Target, a GAF domain-containing protein from Burkholderiales: MNTQKLDQLRAILRESGIDEGLKFLNELTDHRYTAVYRLHDSVLKNLALYDKAGEVKPEYLAEVPLDVSFCQFVLRDGKFLTSDSARDERLDGHPYKGVMMAYHGVPVSDQRGQLVGTLCHFDLVERNLSDDNYQLLQQAGVVLRDFLATD

Starting binder, a 93-residue minibinder: NSIFDFMKFIFGLLFDMMEGYFSDEIVEKFDEFMEDDETTYEDILEIMKEMLEELKERLNKTKDSSTKEKLQRYYNQVQNFYNVMKEYYEEEQ

In silico complex, binder last:
Amino acid sequence: MNTQKLDQLRAILRESGIDEGLKFLNELTDHRYTAVYRLHDSVLKNLALYDKAGEVKPEYLAEVPLDVSFCQFVLRDGKFLTSDSARDERLDGHPYKGVMMAYHGVPVSDQRGQLVGTLCHFDLVERNLSDDNYQLLQQAGVVLRDFLATD
Amino acid sequence: NSIFDFMKFIFGLLFDMMEGYFSDEIVEKFDEFMEDDETTYEDILEIMKEMLEELKERLNKTKDSSTKEKLQRYYNQVQNFYNVMKEYYEEEQ
């Protein structure tokens, strides 16, 4: 049950903003990165990224073409979860198979239920995501809709 | 170019993960290329070829099976990313 963690996330988002919200979510996992992307046409624009190591600068995040990202599968299928892309046969022929090793992504929807982006944990090494943290990530995708539109 | 900027970013993440496995010459080239606004696909592709060569040399000299497995993973990751970037470079020609 993630109700307490969702209440904490809402408070963090309200009081400290999206970057601190991603930090909260990321620190519950071993993944190096947690990010939110907004879909605009066929491009994903980064709205926020948290790097556990503190080395990635936001100015290096601009736009990711949808067809080179694992986010395309989130938008198509309602989630995409891989702990080791090198061994994931669904990714045969995909250019990032074996490079973006772990990806656990969920949709972000607007208040009308339309898919407007993605929320994901990812890493260049193998990482597992527990069922509880997957459910939390899904629920965080719903919570975030209230905070993406307020800018 | 937003695709190239993203690929340059991913290349930076890969290199950081493999820090310590490359010669000073490669490290100096990496630092120069990542700070230079004029860095091209060709520059990144060339340094990745050099990285593959050095990883292959380490693989050939390494006897410990755990270290050898890690180096093989690194080699495969650089090779896969090289192929992706090369494909994008050729499509822009």

The site was a largely hydrophobic surface made mostly of target loops, with Tyr60 contributed by a helix and Tyr33 by a strand. The binder met it with two helices. Helix 1 laid nonpolar side chains along target Tyr60, Leu61, Val64 and Pro65, and on toward Tyr33 and Leu124. Helix 4 ran beside the target's Pro95–Val99 loop, where binder Asn80 hydrogen-bonded to the backbone of Lys97. All structures and binding effects here were predicted by evaluating computer-generated interfaces, and none was measured.

Each variant made one change to the parent sequence, meaning the best design up to that point.

## Variant 1: Met17→Ile

Binder Met17, in helix 1, rested against target Leu124. With isoleucine there, computed binding was about the same. The complex could not be modelled with confidence, so it was unclear whether the branched side chain took over the contact. The parent sequence kept methionine.

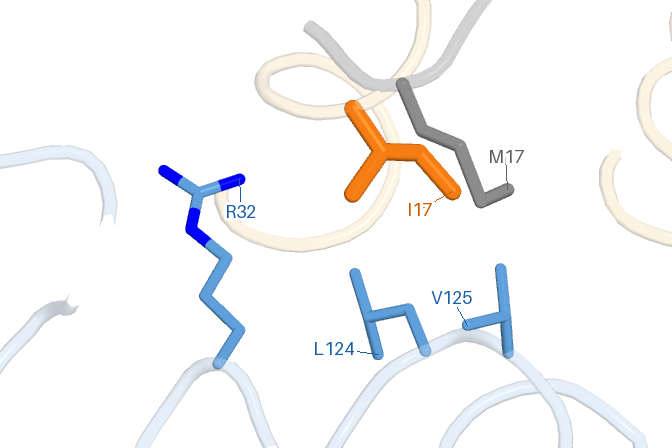
Met17→Ile near target Arg32, Leu124 and Val125, with the old side chain in gray, the new one in orange and target residues in blue. These views use one predicted model apiece and draw its polar contacts as dashes; a bond that most other predictions lack is treated as absent in the text.

## Variant 2: Tyr88→Phe

Tyr88, in the binder's helix 4, leaned on target Val68. Removing its hydroxyl had a neutral predicted effect, and the change was not kept. Phe88 touched Val68 and also Pro95, while binder Ser2 picked up target Glu63. The hydroxyl apparently contributed little beside these nonpolar neighbours.

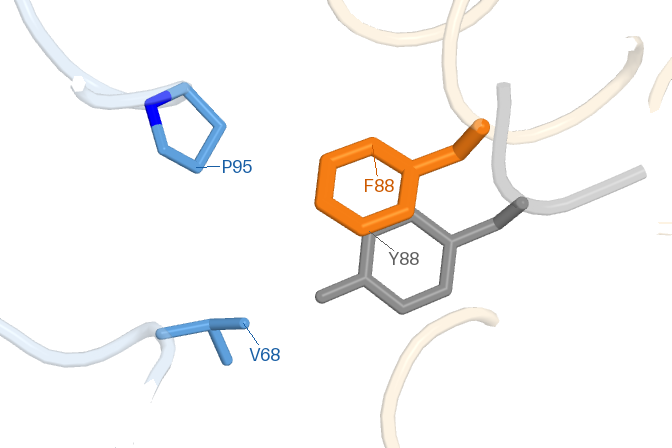
Tyr88→Phe beside target Val68 and Pro95.

## Variant 3: Phe6→Met

In helix 1, binder Phe6 lay against target Val64 and Tyr96. The methionine variant was neither a better nor a poorer predicted binder, so Phe6 stayed. Met6 held on to Tyr96 and traded Val64 for Val68, and binder Ile10 shifted from target Met100 to Tyr96. A flexible hydrophobic chain seemed able to stand in for the ring.

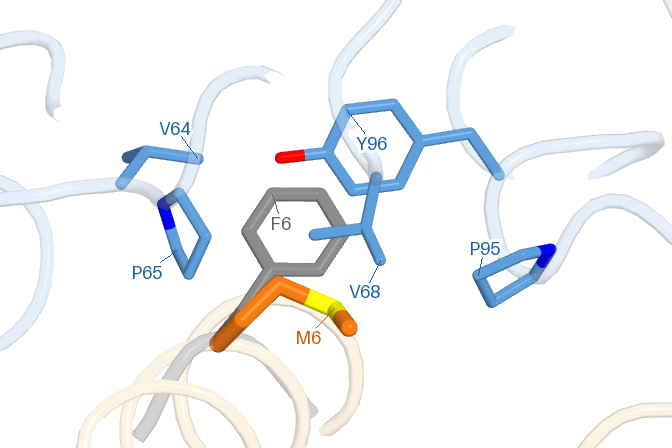
Phe6→Met among target Val64, Pro65, Val68, Pro95 and Tyr96, with the old binder laid onto the new pose.

## Variant 4: Asp5→Ile

Binder Asp5, also in helix 1, only grazed target Tyr60. Swapping it for isoleucine left computed binding essentially unchanged, and the change was dropped. Ile5 found no lasting partner, although binder Ile10 again moved from target Met100 to Tyr96. The added hydrophobic surface probably had nothing within reach to bury itself against.

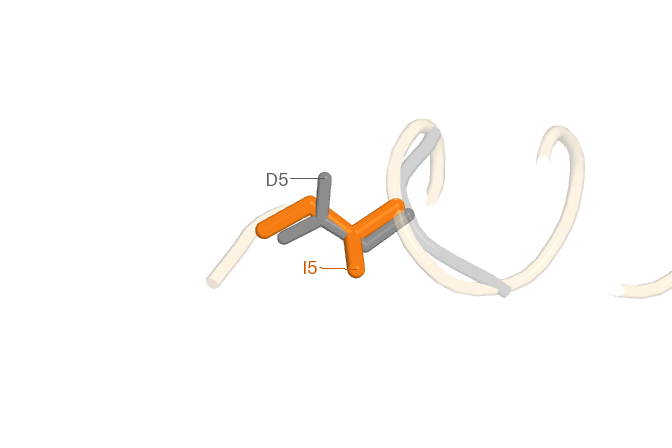
Asp5→Ile, with the old binder laid onto the new pose and no target residue near enough to draw.

## Variant 5: Leu14→Lys

Leu14 of helix 1 nestled against target Val99 and Leu124. Lysine in its place was predicted to destabilize the complex and was rejected. No reliable pose emerged, but a likely explanation is that a charged amino group is costly to strip of water, and these two aliphatic neighbours could offer nothing in return.

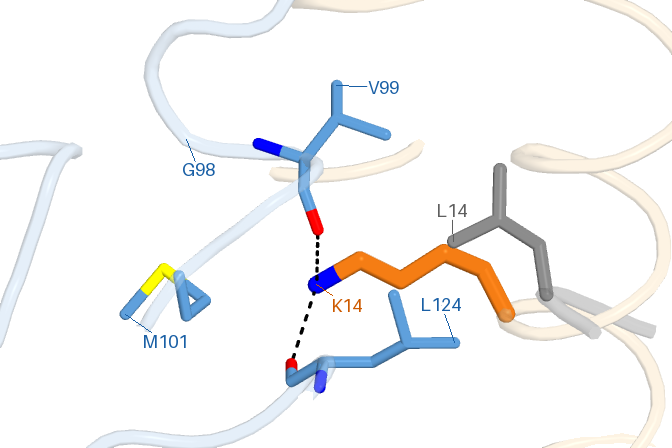
Leu14→Lys near target Gly98, Val99, Met101 and Leu124.

## Variant 6: Gln77→His

From helix 4, binder Gln77 hydrogen-bonded to the backbone of target Leu124. The histidine variant was a poorer predicted binder, and glutamine was retained. The new arrangement was too uncertain to read. Histidine can also form hydrogen bonds, but its stiffer ring may have been unable to match the reach and angle of glutamine's amide.

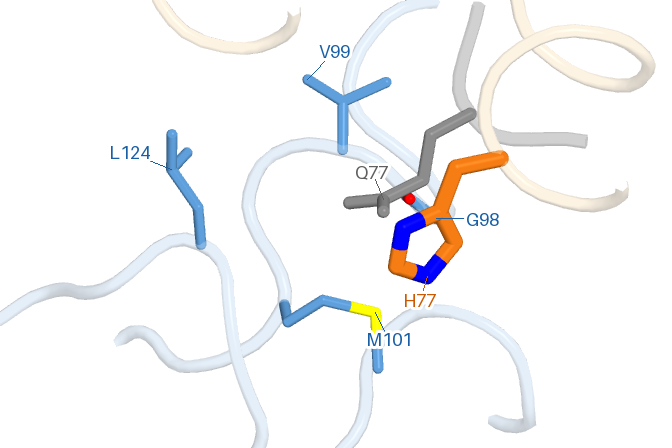
Gln77→His near target Gly98, Val99, Met101 and Leu124.

## Variant 7: Tyr88→Lys

This change replaced binder Tyr88, the ring beside target Val68, with a flexible, charged chain. Computed binding hardly moved, and the parent sequence stood. Lys88 made no persistent contact with the target, while binder Phe6 now reached Val68. Either the tyrosine's contact was worth little or Phe6 made up for it.

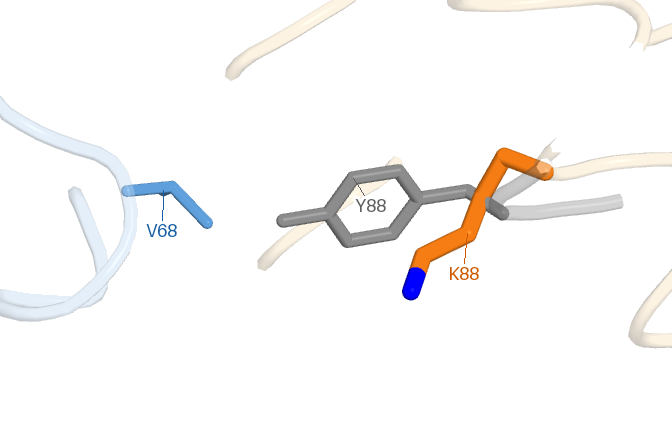
Tyr88→Lys beside target Val68.

## Variant 8: Phe81→Met

Binder Phe81, in helix 4, pressed on target Val99. With methionine the predicted effect was positive, and this variant became the parent sequence. Met81 settled against target Tyr96 instead, while binder Ile10 lost target Met100 and binder Leu13 lost target Leu124. Those losses make the gain hard to explain from contacts alone, though a pliable side chain may have fitted the loop better than a rigid ring.

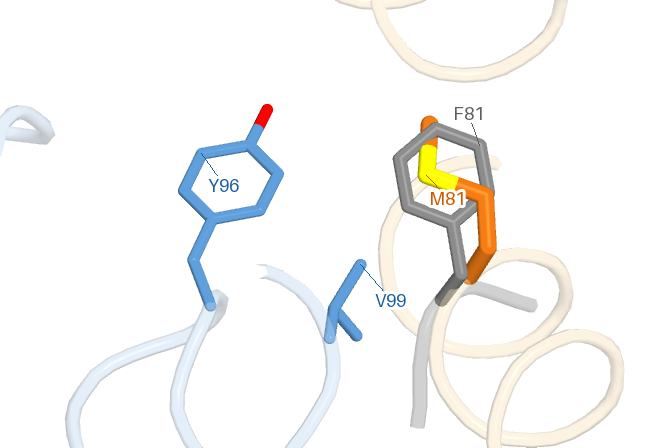
Phe81→Met beside target Tyr96 and Val99.

## Variant 9: Lys70→Arg

Lys70, in the binder's helix 4, had no regular contact with the target. Arginine made no appreciable difference to predicted binding and was not adopted. It too stayed clear of the target, as might be expected for a conservative swap away from the interface. Elsewhere, binder Glu19 no longer sat near the like-charged target Glu55, with no evident benefit.

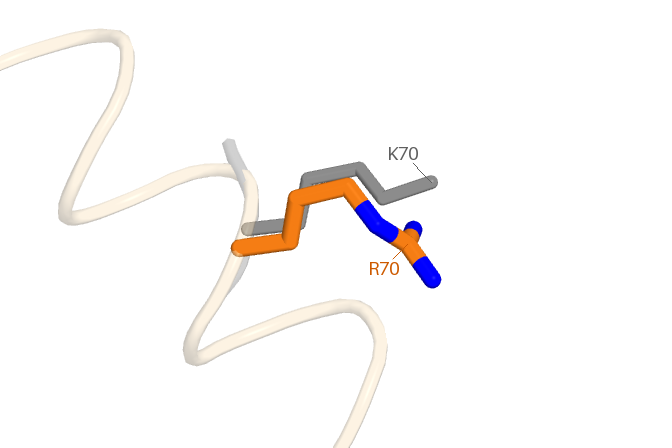
Lys70→Arg, with no target residue close enough to draw.

## Variant 10: Glu87→Gln

Binder Glu87, further along helix 4, also lacked a steady partner on the target. When glutamine removed its charge, computed binding stayed level, so the parent sequence was unchanged. Gln87 made no stable contact either, and binder Glu19 again moved clear of target Glu55. The charge at position 87 seemed to matter little.

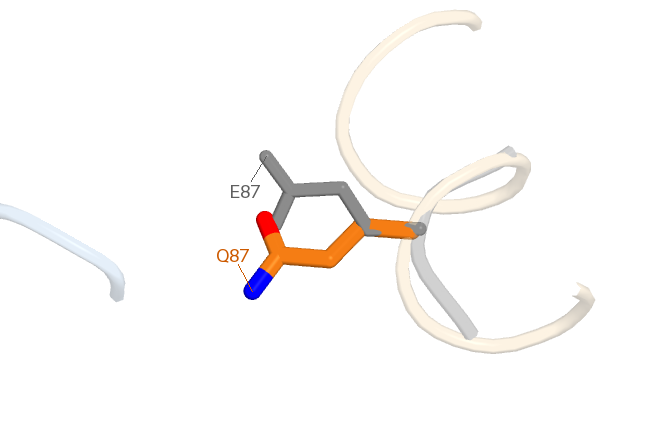
Glu87→Gln, with the old binder laid onto the new pose and no target residue within drawing distance.

## Variant 11: Val84→Ala

Val84 of helix 4 sat against target Pro95. Trimming it to alanine was predicted to stabilize the complex, and the change joined Met81 in the parent sequence. Ala84 still touched Pro95, and binder Met81 now reached target Val99 as well as Tyr96. The smaller side chain probably let the helix settle more snugly against the loop, and alanine also suits a helix better than β-branched valine does.

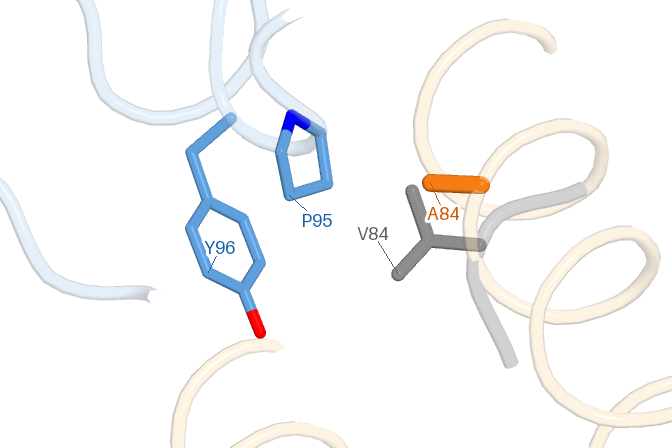
Val84→Ala beside target Pro95 and Tyr96.

## Variant 12: Ser2→Gly

At the start of helix 1, binder Ser2 lay against target Pro65. Computed binding went down with glycine, so serine remained. Gly2 only brushed target Glu63 and Pro65. Binder Ile3 gained target Val68 and binder Met7 gained target Tyr96, but Met81 lost its hold on Tyr96. Removing the side chain may have both weakened the Pro65 contact and loosened the end of the helix.

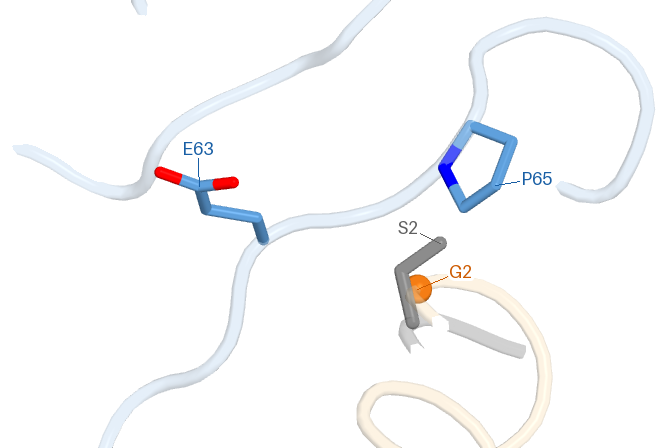
Ser2→Gly near target Glu63 and Pro65.

## Variant 13: Tyr88→Trp

In the current parent sequence, binder Tyr88 rested on target Pro95. Enlarging it to tryptophan had a negative predicted effect, and the change was discarded. Trp88 touched both Val68 and Pro95, so lost contacts did not explain the result. Since phenylalanine and lysine had been tolerated in an earlier parent, the larger ring system may simply have been awkward to accommodate.

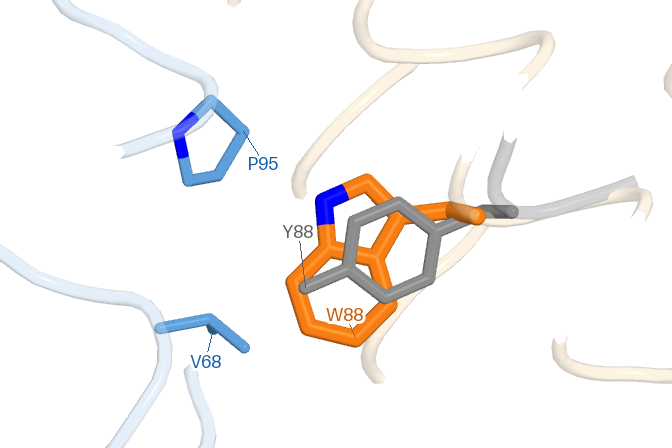
Tyr88→Trp beside target Val68 and Pro95.

## Variant 14: Ala84→Phe

Binder Ala84 met target Pro95 with just a methyl group. Phenylalanine there gave a poorer predicted binder, and alanine stayed. Phe84 still touched Pro95, but binder Asn80 lost its hydrogen bond to the backbone of target Gly98, Met81 lost target Val99, and Ser2 lost target Pro65. The ring probably propped the binder away from the loop, consistent with alanine having outperformed valine.

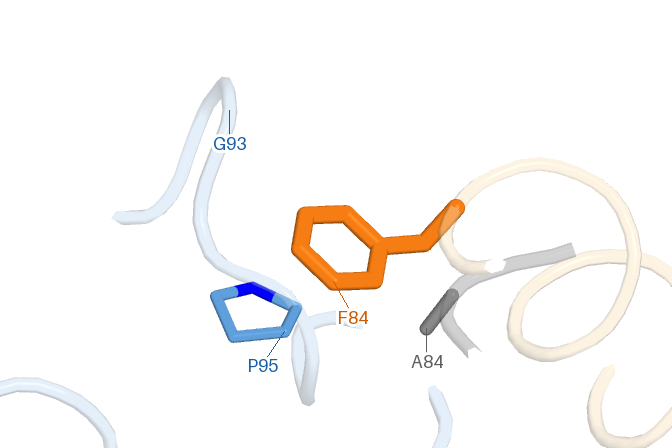
Ala84→Phe near target Gly93 and Pro95.

## Variant 15: Leu13→Ile

Leu13, in the binder's helix 1, was seated against target Tyr33. Changing it to its isomer isoleucine sent computed binding down sharply, and leucine was kept. The modelling gave no trustworthy pose, so the cause was uncertain. Isoleucine is similarly hydrophobic but branches nearer the backbone, which suggests that this spot was sensitive to shape.

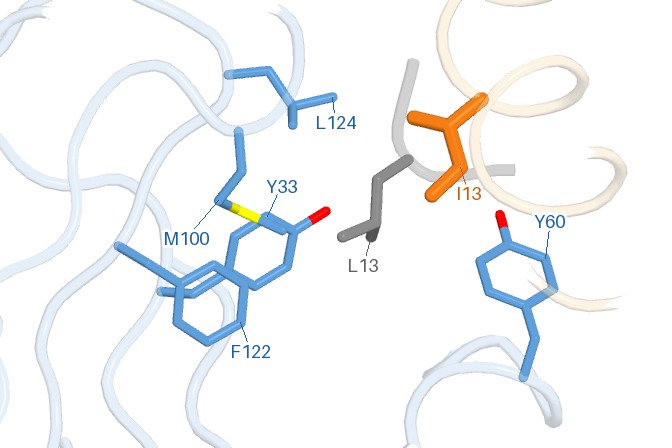
Leu13→Ile among target Tyr33, Tyr60, Met100, Phe122 and Leu124.

## Variant 16: Gly12→Phe

Binder Gly12, in helix 1, made only glancing contact with target Tyr60. The phenylalanine variant was a far better predicted binder and became the parent sequence. Phe12 lay against target Val56 and Tyr60, and binder Leu13 regained target Leu124. The ring likely covered hydrophobic surface that glycine had left open, and replacing a flexible glycine may also have steadied the helix.

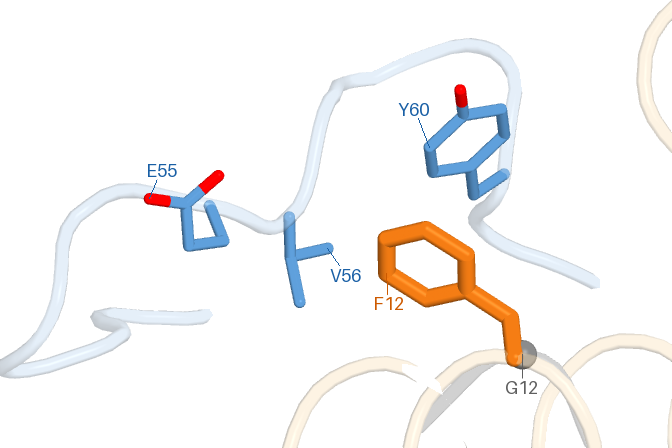
Gly12→Phe beside target Glu55, Val56 and Tyr60.

## Variant 17: Met17→Ala

Binder Met17 still rested on target Leu124. Shortening it to alanine was predicted to destabilize the complex, so methionine stayed. Ala17 scarcely reached target Arg32 and Leu124, binder Leu13 lost Leu124, and binder Asp16 came near the like-charged target Asp51. Together with the neutral but uncertain isoleucine result, this suggested that the position needed hydrophobic bulk, though not necessarily methionine.

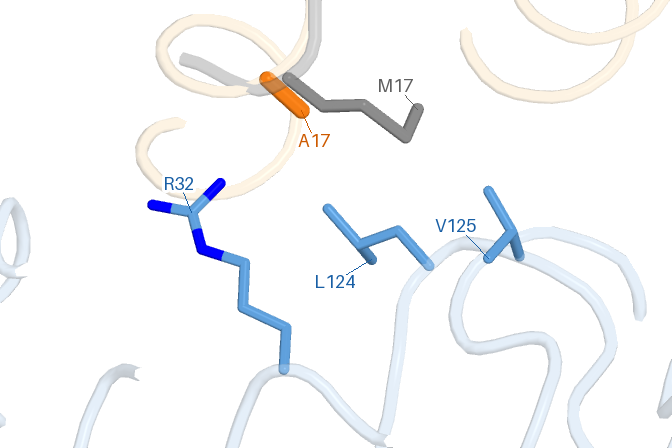
Met17→Ala near target Arg32, Leu124 and Val125.

## The final design and what the target wants

The best design combined Phe81→Met, Val84→Ala and Gly12→Phe. It was a far better predicted binder than the starting sequence, and its interface was modelled with confidence.

Final binder: NSIFDFMKFIFFLLFDMMEGYFSDEIVEKFDEFMEDDETTYEDILEIMKEMLEELKERLNKTKDSSTKEKLQRYYNQVQNMYNAMKEYYEEEQ

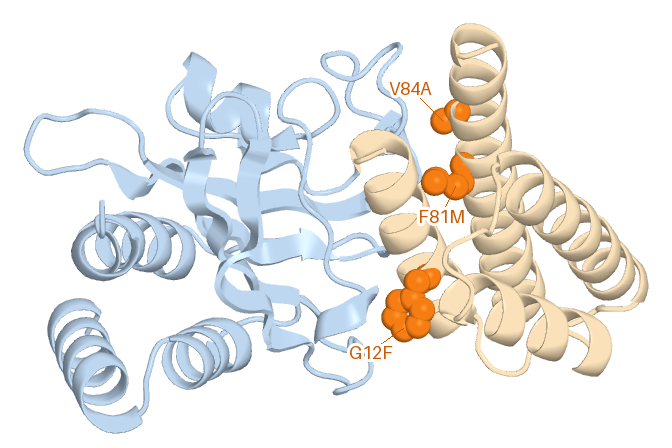
The whole final complex, with the target in pale blue, the binder in pale orange and the side chains that differ from the start as orange spheres.

Along helix 1, the predictions favored a continuous hydrophobic face: an aromatic ring at position 12 for target Val56 and Tyr60, leucine at 13 for Tyr33 and Leu124, a nonpolar residue at 14 for Val99 and Leu124, and a sizeable one at 17 for Leu124. Position 6 accepted phenylalanine or methionine against Tyr96, and serine was preferred to glycine at position 2, beside Pro65. Binder Ile3, Phe9 and Ile10 completed this face but were never varied. Neither was Asp16, which in the final model formed a salt bridge with target Arg32 while lying close to the like-charged Glu55.

Along helix 4, the predictions favored a close fit to the Pro95–Val99 loop, with flexible methionine at 81 and small alanine at 84. Amide side chains supplied the hydrogen bonds, from Gln77 to the backbone of target Val99 and Leu124, and from the untested Asn80 to that of Gly98.

The predictions argued against lysine at 14, β-branching at 13, histidine at 77, large rings at 84, tryptophan at 88, and cutting back the side chains at 2 and 17. Changes at 5, 70 and 87, which hardly met the target, offered no computed gain. Added bulk was favored where it had open hydrophobic surface to cover, as at 12, and disfavored where the binder already lay close, as at 84.